# Side-chain complementarity between a helical minibinder and a GNAT acetyltransferase

A binder that rests on β-strands must satisfy a surface where nonpolar side chains, charged groups and backbone atoms lie close together. Burying the nonpolar parts is favorable, but any polar group covered along the way loses water and needs a new partner. This is the problem posed by the strands and flanking loops of a GNAT family N-acetyltransferase from Sphingomonas, approached here with a 77-residue minibinder. Nothing is measured at the bench: all structures and effects on binding are model predictions.

Target sequence: MSSEALVDRALDASAINVICNHPSVLPGVGLGADRVDVSALIADPRNIALLGEHGGALFHRTGPGVYAAHDFFLPEGRGQWALRASREMLARMFGEFRARLIWAETPVENRACRMFNRWLGFKSEGVSRHAAYPGAEPADYETFVLEYYQCR

Starting binder: MTAVEEFLLGKIRQAEKIIDVYERLLQRKKALSRATQEDIEEAREFFRGSLAKLRRALRKEREGTLTPEEVAKFRVL

The two are predicted to dock like this:
Amino acid sequence: MSSEALVDRALDASAINVICNHPSVLPGVGLGADRVDVSALIADPRNIALLGEHGGALFHRTGPGVYAAHDFFLPEGRGQWALRASREMLARMFGEFRARLIWAETPVENRACRMFNRWLGFKSEGVSRHAAYPGAEPADYETFVLEYYQCR
Amino acid sequence: MTAVEEFLLGKIRQAEKIIDVYERLLQRKKALSRATQEDIEEAREFFRGSLAKLRRALRKEREGTLTPEEVAKFRVL
Repeated sequence: MSSEALVDRALDASAINVICNHPSVLPGVGLGADRVDVSALIADPRNIALLGEHGGALFHRTGPGVYAAHDFFLPEGRGQWALRASREMLARMFGEFRARLIWAETPVENRACRMFNRWLGFKSEGVSRHAAYPGAEPADYETFVLEYYQCR
Repeated sequence: MTAVEEFLLGKIRQAEKIIDVYERLLQRKKALSRATQEDIEEAREFFRGSLAKLRRALRKEREGTLTPEEVAKFRVL
């Protein structure tokens, strides 16, 4: 039993923007951009941002019950805290927010993130080469999927 | 290929992977209730619609008629 929640829903972008633009976080979450601003995403109530002491995740709704996950963990939170926080966030997404499929993409060279996703129970749906946004350098991305039904 | 083409192909591949996941789930009939099957079918059809829009956008880009406004609606962050 968790006696205290590690994350809670954030309705304001400012703290998340500070974390996402931290030099140790931005290379991962920014996918090559020189800065990130999540204000428009958080302003849309269909999207869910969950935030705790050392970071969290933004879940962008891409379809009915489907969310793309973008995590942002400060170095001091990486490890057991991030694992526990991620399990809590996923449980809240599948429960409270009624998610049914969560997916994430990771550059293949980010081996730590790929292992982290597998540890959380995500399954790989393969690698493809693309640009993360118009004008970005193309890279090889691995797509990870976690669906509600694989635990049933 | 253009940078916009590269981006749109990525979005197409993402949608195809999600559709494939849902098709596999539907093949596991005994693990799913009727209500669950209907929810999965609805989501699959949504992504089939998204895929059609993306494929049309890719054709327009290759023909030189896709506008920056049209590209912007596929961008996330």

Each mutant is built on, and compared with, the best design so far, called the template. All replacements are in the binder, and they come in pairs, so an outcome belongs to both together.

## 1. E6Y and G10Y

Relative to the template, E6Y with G10Y is predicted to strongly disfavor complex formation. In helix 1, Y6 extends the glutamate's contact with target P138 to R129 and H130, while Y10 hydrogen-bonds to target E105. Farther along, however, binder K17 loses its hydrogen bonds to target T143 and the G126 backbone. The two bulky rings may keep the helix from seating closely.

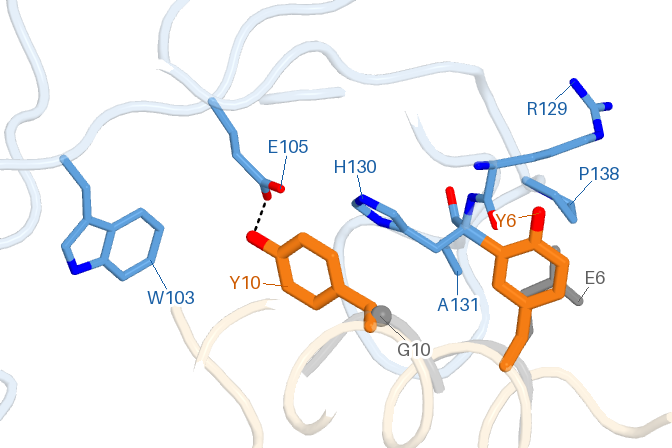
E6Y and G10Y near target E105, R129, H130 and P138, with old side chains gray, new ones orange and target residues blue. Dashes in these pictures mark polar contacts in a single prediction; the discussion ignores those that don't recur across predictions.

## 2. K17L and L77E

Once K17L and L77E are made, the binder is expected to grip the target far more loosely than the template does. L17 still lies against target E125 and T143, but has no amine to bond with G126 or T143. At the C-terminus, E77 gives up the leucine's contacts with target L41 and H70. Either the missing hydrogen bonds or the lost packing could be responsible.

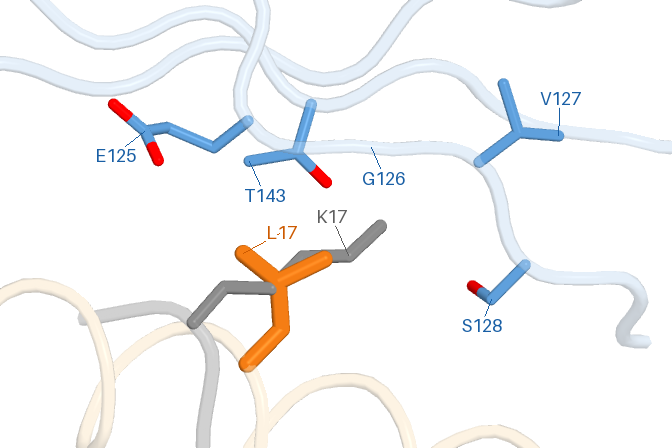
K17L beside target E125, G126 and T143.

## 3. E6K and F46Y

E6K with F46Y greatly weakens predicted binding. In the template, E6 touches target P138, and F46 in helix 2 covers target G63 and P64. The mutant has no reliably modelled position on the target, so the effects of the charge reversal and the added hydroxyl cannot be traced.

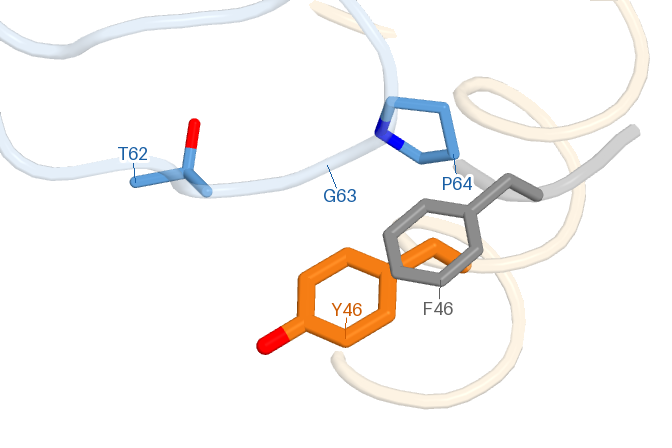
F46Y with target T62, G63 and P64.

## 4. E6K and K17R

With E6K and K17R, predicted binding weakens sharply. Again no dependable complex emerges. Arginine keeps the lysine's charge, but its broad guanidinium may not fit between target G126 and T143. E6K, shared with the previous mutant, is an equally plausible cause.

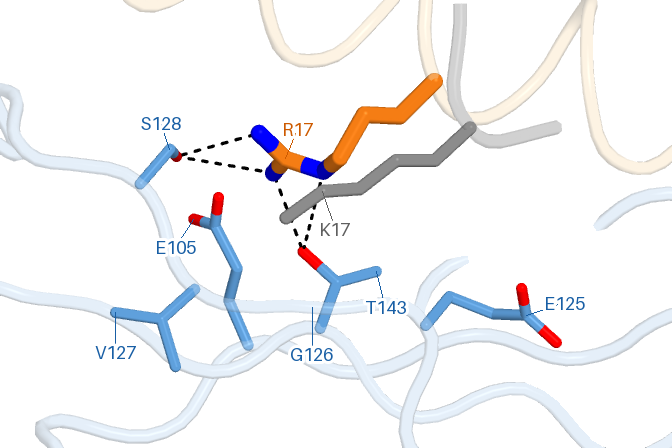
K17R among target E125, G126, S128 and T143.

## 5. K17R and V21H

In terms of predicted binding, K17R with V21H is a step backward from the template. The binder shifts, and R17 only grazes target V127 and S128, without the lysine's hydrogen bonds. H21 bonds to target E125 but abandons the valine's nonpolar partners, L101 and V145. A new salt bridge from binder K11 to target E105 apparently fails to compensate.

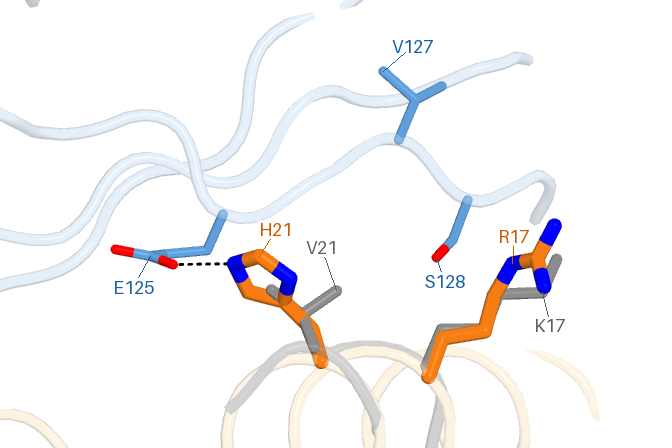
K17R and V21H near target E125, V127 and S128, with the old binder laid onto the new pose.

## 6. E6L and Q14R

In the mutant carrying E6L and Q14R, predicted recognition of the target is better. L6 keeps the contact with target P138, and its backbone now hydrogen-bonds to that of target A131. R14 lies against target W103 and E105, without the glutamine's hydrogen bond. Leucine plausibly suits the proline ring, and arginine the acidic neighbor, though their contributions cannot be separated. This mutant becomes the template.

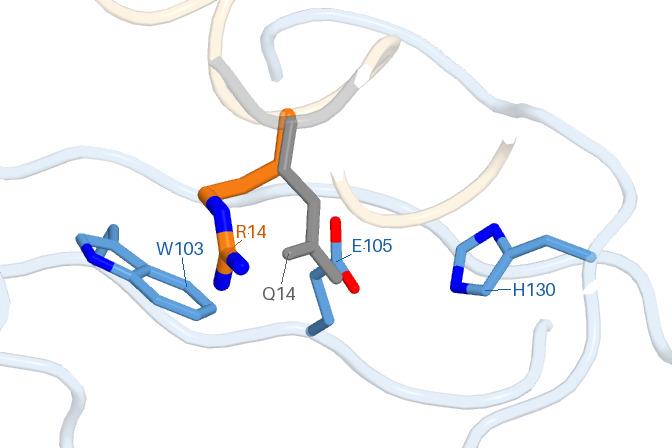
Q14R beside target W103, E105 and H130.

## 7. L6M and V21I

Relative to the new template, L6M with V21I seems, in the model, to disfavor complex formation. M6 reaches target R129 and H130, and I21 adds contact with target L101. Yet the backbone bond to target A131 disappears, as does the bond from binder K17 to target G126. Even conservative changes in shape may displace the helix enough to break hydrogen bonds.

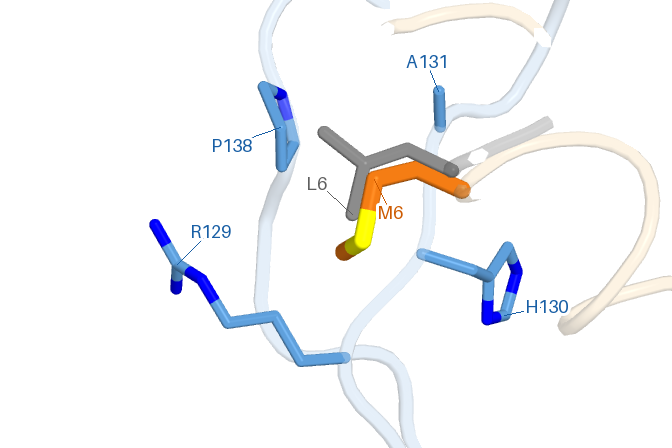
L6M near target R129, H130, A131 and P138.

## 8. A43Y and L77Q

Once A43Y and L77Q are made, the modelled grip on the target is much looser than the template's. A43 in helix 2 only brushes target P64, and L77 has no persistent partner in this template. Crowding by the tyrosine is conceivable, but the mutant yields no trustworthy arrangement in which to examine it.

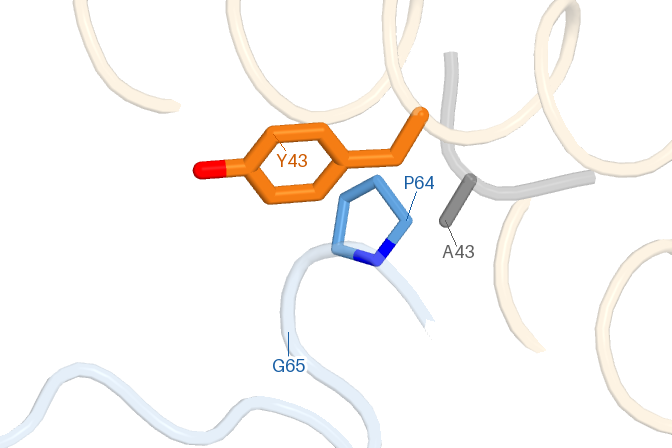
A43Y beside target P64 and G65.

## 9. L6Q and R14H

L6Q with R14H is predicted to weaken binding severely. Q6 still touches target P138, but the backbone bond to A131 is gone. The shorter H14 keeps target W103 and loses E105. Binder D20 also comes close to target E125, which may add repulsion to the loss of contacts.

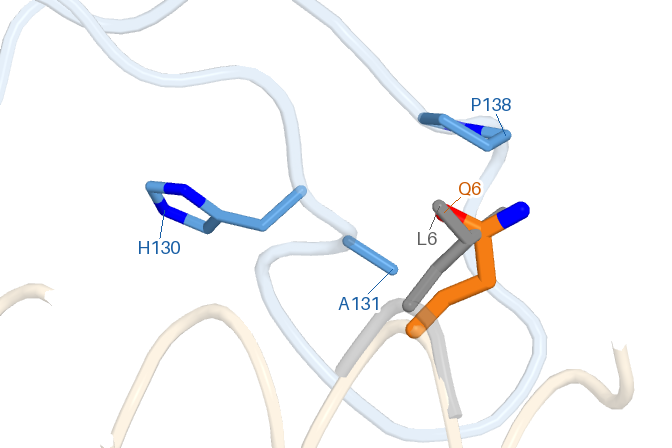
L6Q near target H130, A131 and P138.

## 10. R14Q and L25E

With R14Q and L25E, predicted binding holds steady. Q14 regains its hydrogen bond to target E105, while E25 loses the leucine's contact with target Y149 and places a negative charge near E147. The changes may offset each other, or both may be minor. Arginine thus appears dispensable at binder position 14, and the template is retained.

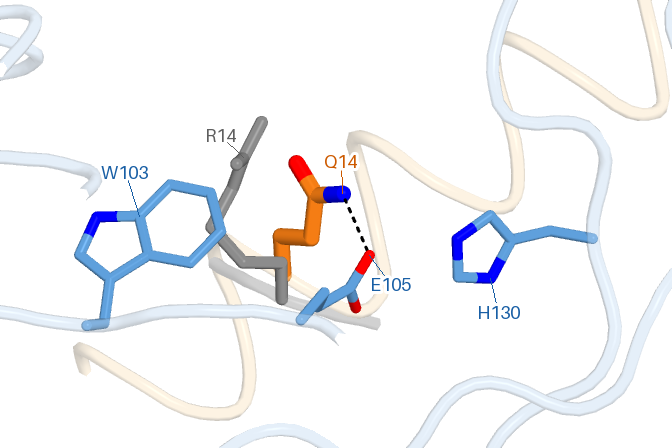
R14Q beside target W103, E105 and H130.

## 11. R28I and F46V

In terms of computed binding, R28I with F46V is a long step backward. Neither residue at binder position 28 contacts the target consistently. V46 scarcely reaches target P64, whereas the phenylalanine covers both G63 and P64, and binder K17 loses its bonds to target G126 and T143. Removing the ring may unsettle the whole interface, despite a new salt bridge between binder D39 and target R100.

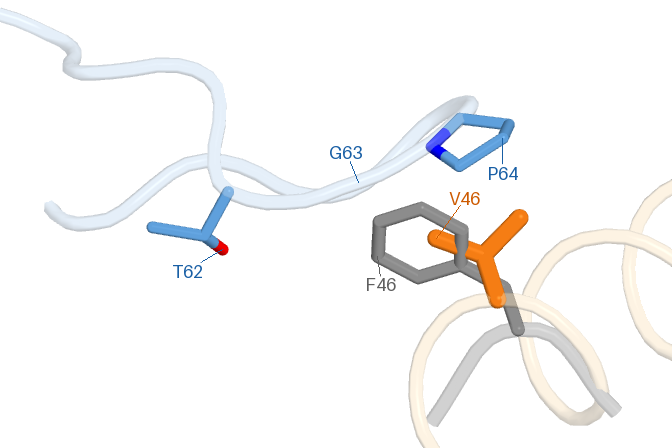
F46V against target T62, G63 and P64.

## 12. I40V and A43Y

In the mutant with I40V and A43Y, predicted recognition is far poorer. V40 preserves the isoleucine's contact with target Y149, and Y43 lies against target P64 and R100. These contacts do not explain the decline. Both mutants containing A43Y fare badly, however, which suggests that the ring is poorly accommodated.

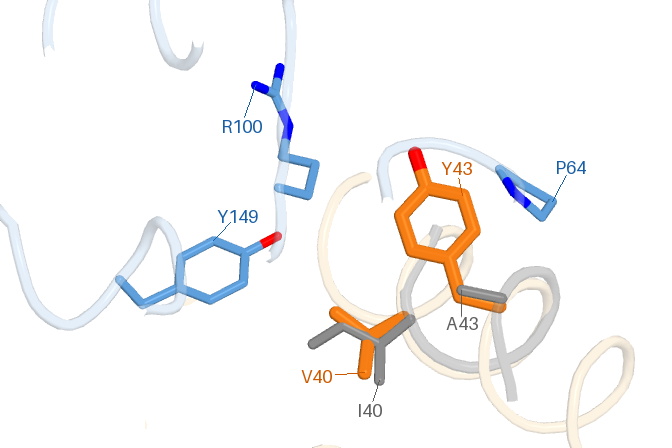
A43Y and I40V near target P64, R100 and Y149.

## 13. F7V and K17H

Relative to the template, F7V with K17H is computed to disfavor complex formation strongly. The pair removes the ring that rests on target A132, Y133 and P134, together with the amine that bonds to G126 and T143. Shorter side chains probably reach neither site well, although the modelled complex is too uncertain to show this.

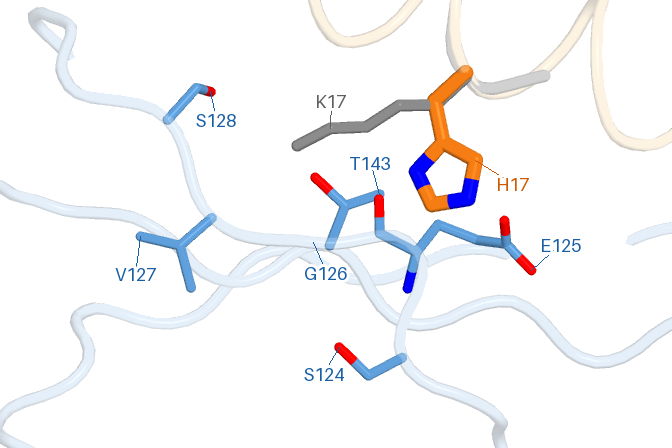
K17H near target E125, G126 and T143, with the mutant laid onto the earlier design's pose.

## 14. R24F and I40K

Once R24F and I40K are made, the binder is predicted to hold the target more loosely. F24 cannot replace the arginine's salt bridge to target E125, and K40 loses the isoleucine's contact with target Y149. Neither finds a lasting partner. The binder shifts, and its K17 trades the backbone bond to target G126 for one to E125.

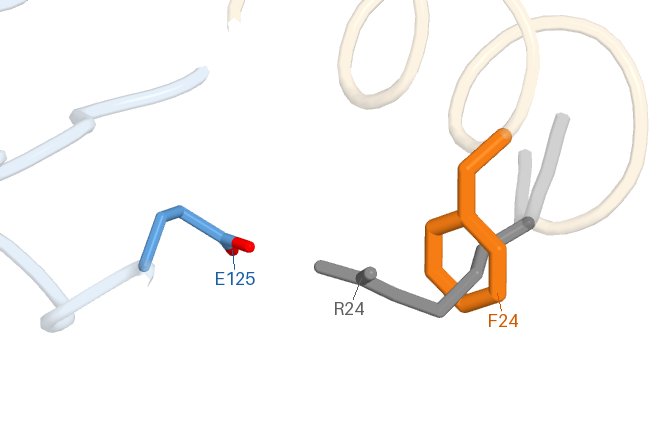
R24F beside target E125.

## 15. F46W and R75K

F46W with R75K leaves predicted binding essentially unchanged. W46 covers target G63 and P64 and extends to T62, while K75 in helix 3 touches target P134 as the arginine does. Glycine's lack of a side chain leaves a flat surface that seems to accept either ring. The template stays as it is.

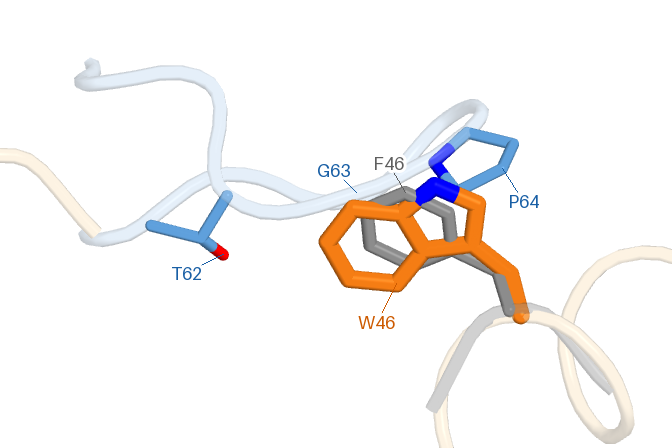
F46W over target T62, G63 and P64.

## 16. L32F and V76D

With L32F and V76D, predicted binding improves. In the loop after helix 1, the leucine has no stable partner, whereas F32 meets target Y149, Q150 and C151. D76, like the valine, makes only marginal contact with target H60. The new aromatic packing is the more visible explanation, but a contribution from the aspartate is not excluded. Both replacements enter the template.

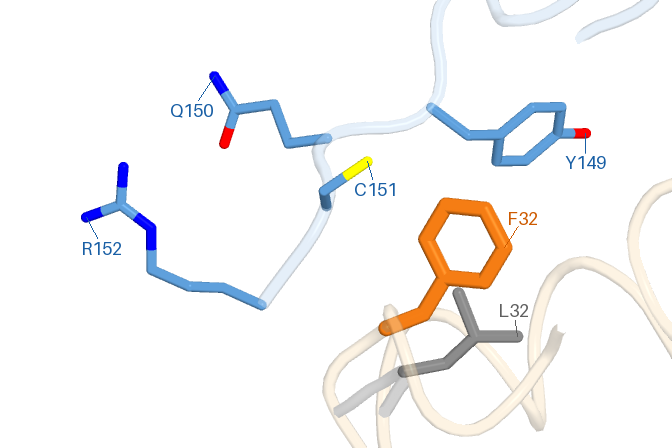
L32F near target Y149, Q150, C151 and R152.

## 17. Y22L and S50A

In terms of predicted binding, Y22L with S50A is an improvement over the template. L22 keeps the contact with target L101 but gives up the tyrosine's packing and hydrogen bond with Y149, which binder L25 and F32 also leave. Binder I18 and V21 now join L22 on target L101, so the smaller side chain may let helix 1 settle closer. A50, like the serine, has no regular target contact, but may stabilize helix 2. Both are carried forward.

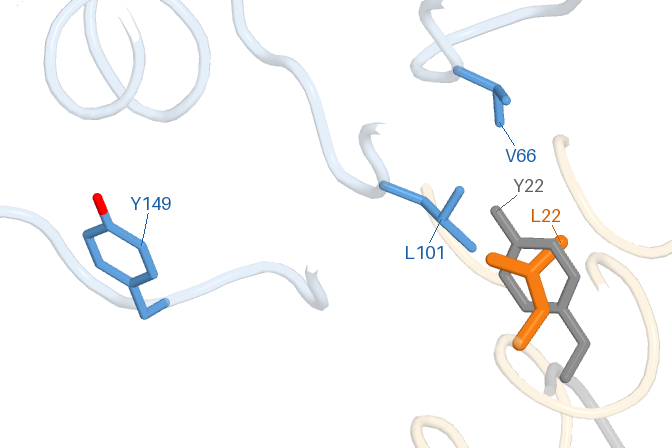
Y22L near target V66, L101 and Y149.

## 18. F7L and F46S

In the mutant bearing F7L and F46S, predicted recognition is poorer. L7 retains target P134 but loses A132 and Y133, and S46 touches target P64 without covering G63. Binder D76 also loses a hydrogen bond that it makes to target H60 in this template. The smaller side chains presumably bury less of both loops, and neither is kept.

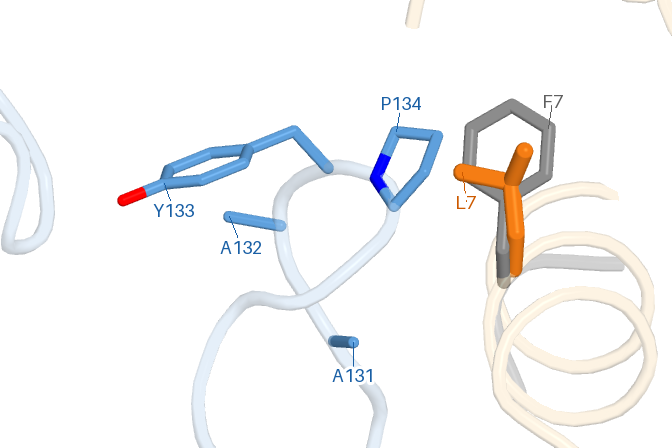
F7L beside target A131, A132, Y133 and P134.

## The resulting design and the requirements of the site

The best design is mutant 17, which combines E6L, Q14R, Y22L, L32F, S50A and V76D. It is predicted to bind far better than the starting binder, and its interface is modelled with confidence.

Final binder: MTAVELFLLGKIRRAEKIIDVLERLLQRKKAFSRATQEDIEEAREFFRGALAKLRRALRKEREGTLTPEEVAKFRDL

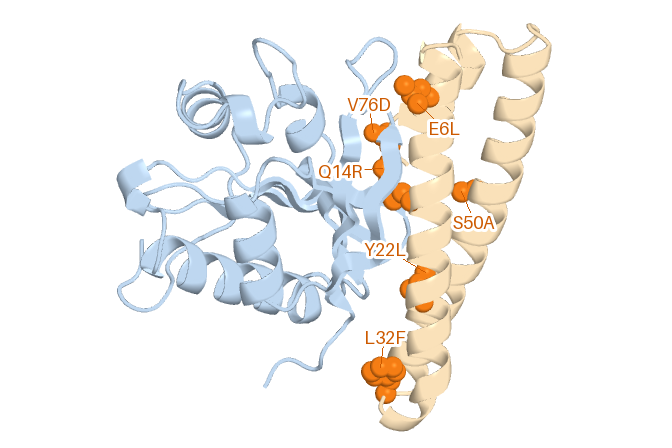
The whole final complex, with the target pale blue, the binder pale orange and side chains that differ from the start as orange spheres.

The predictions favor a helix 1 that pairs a nonpolar center with precisely placed polar groups. Binder I18, V21 and L22 gather on target L101, with I18 also reaching W103 and V21 reaching V145. Binder K17 donates hydrogen bonds to target T143 and the G126 backbone, and every mutant that replaces it fares worse, although always with a second replacement present. Binder R14, R24 and R28 form salt bridges with target E105, E125 and E147, respectively, though glutamine also appears workable at position 14.

Around this center, the models favor leucine at binder position 6 against target P138, phenylalanine at 7 against target A132 to P134, and phenylalanine or tryptophan at 46 over target G63 and P64. Binder F47 adds packing on target G63 and V66, and F32 finally rests on target Y148. At the edges, binder D39 pairs with target R98 and R100, and D76 with target H60.

The predictions argue against shrinking the rings at binder positions 7 and 46, introducing tyrosine at 43 or at 6 and 10 together, placing lysine at 6, or disturbing the hydrogen bonds of K17. They favor added contact chiefly where it leaves the existing packing and polar pairs in register.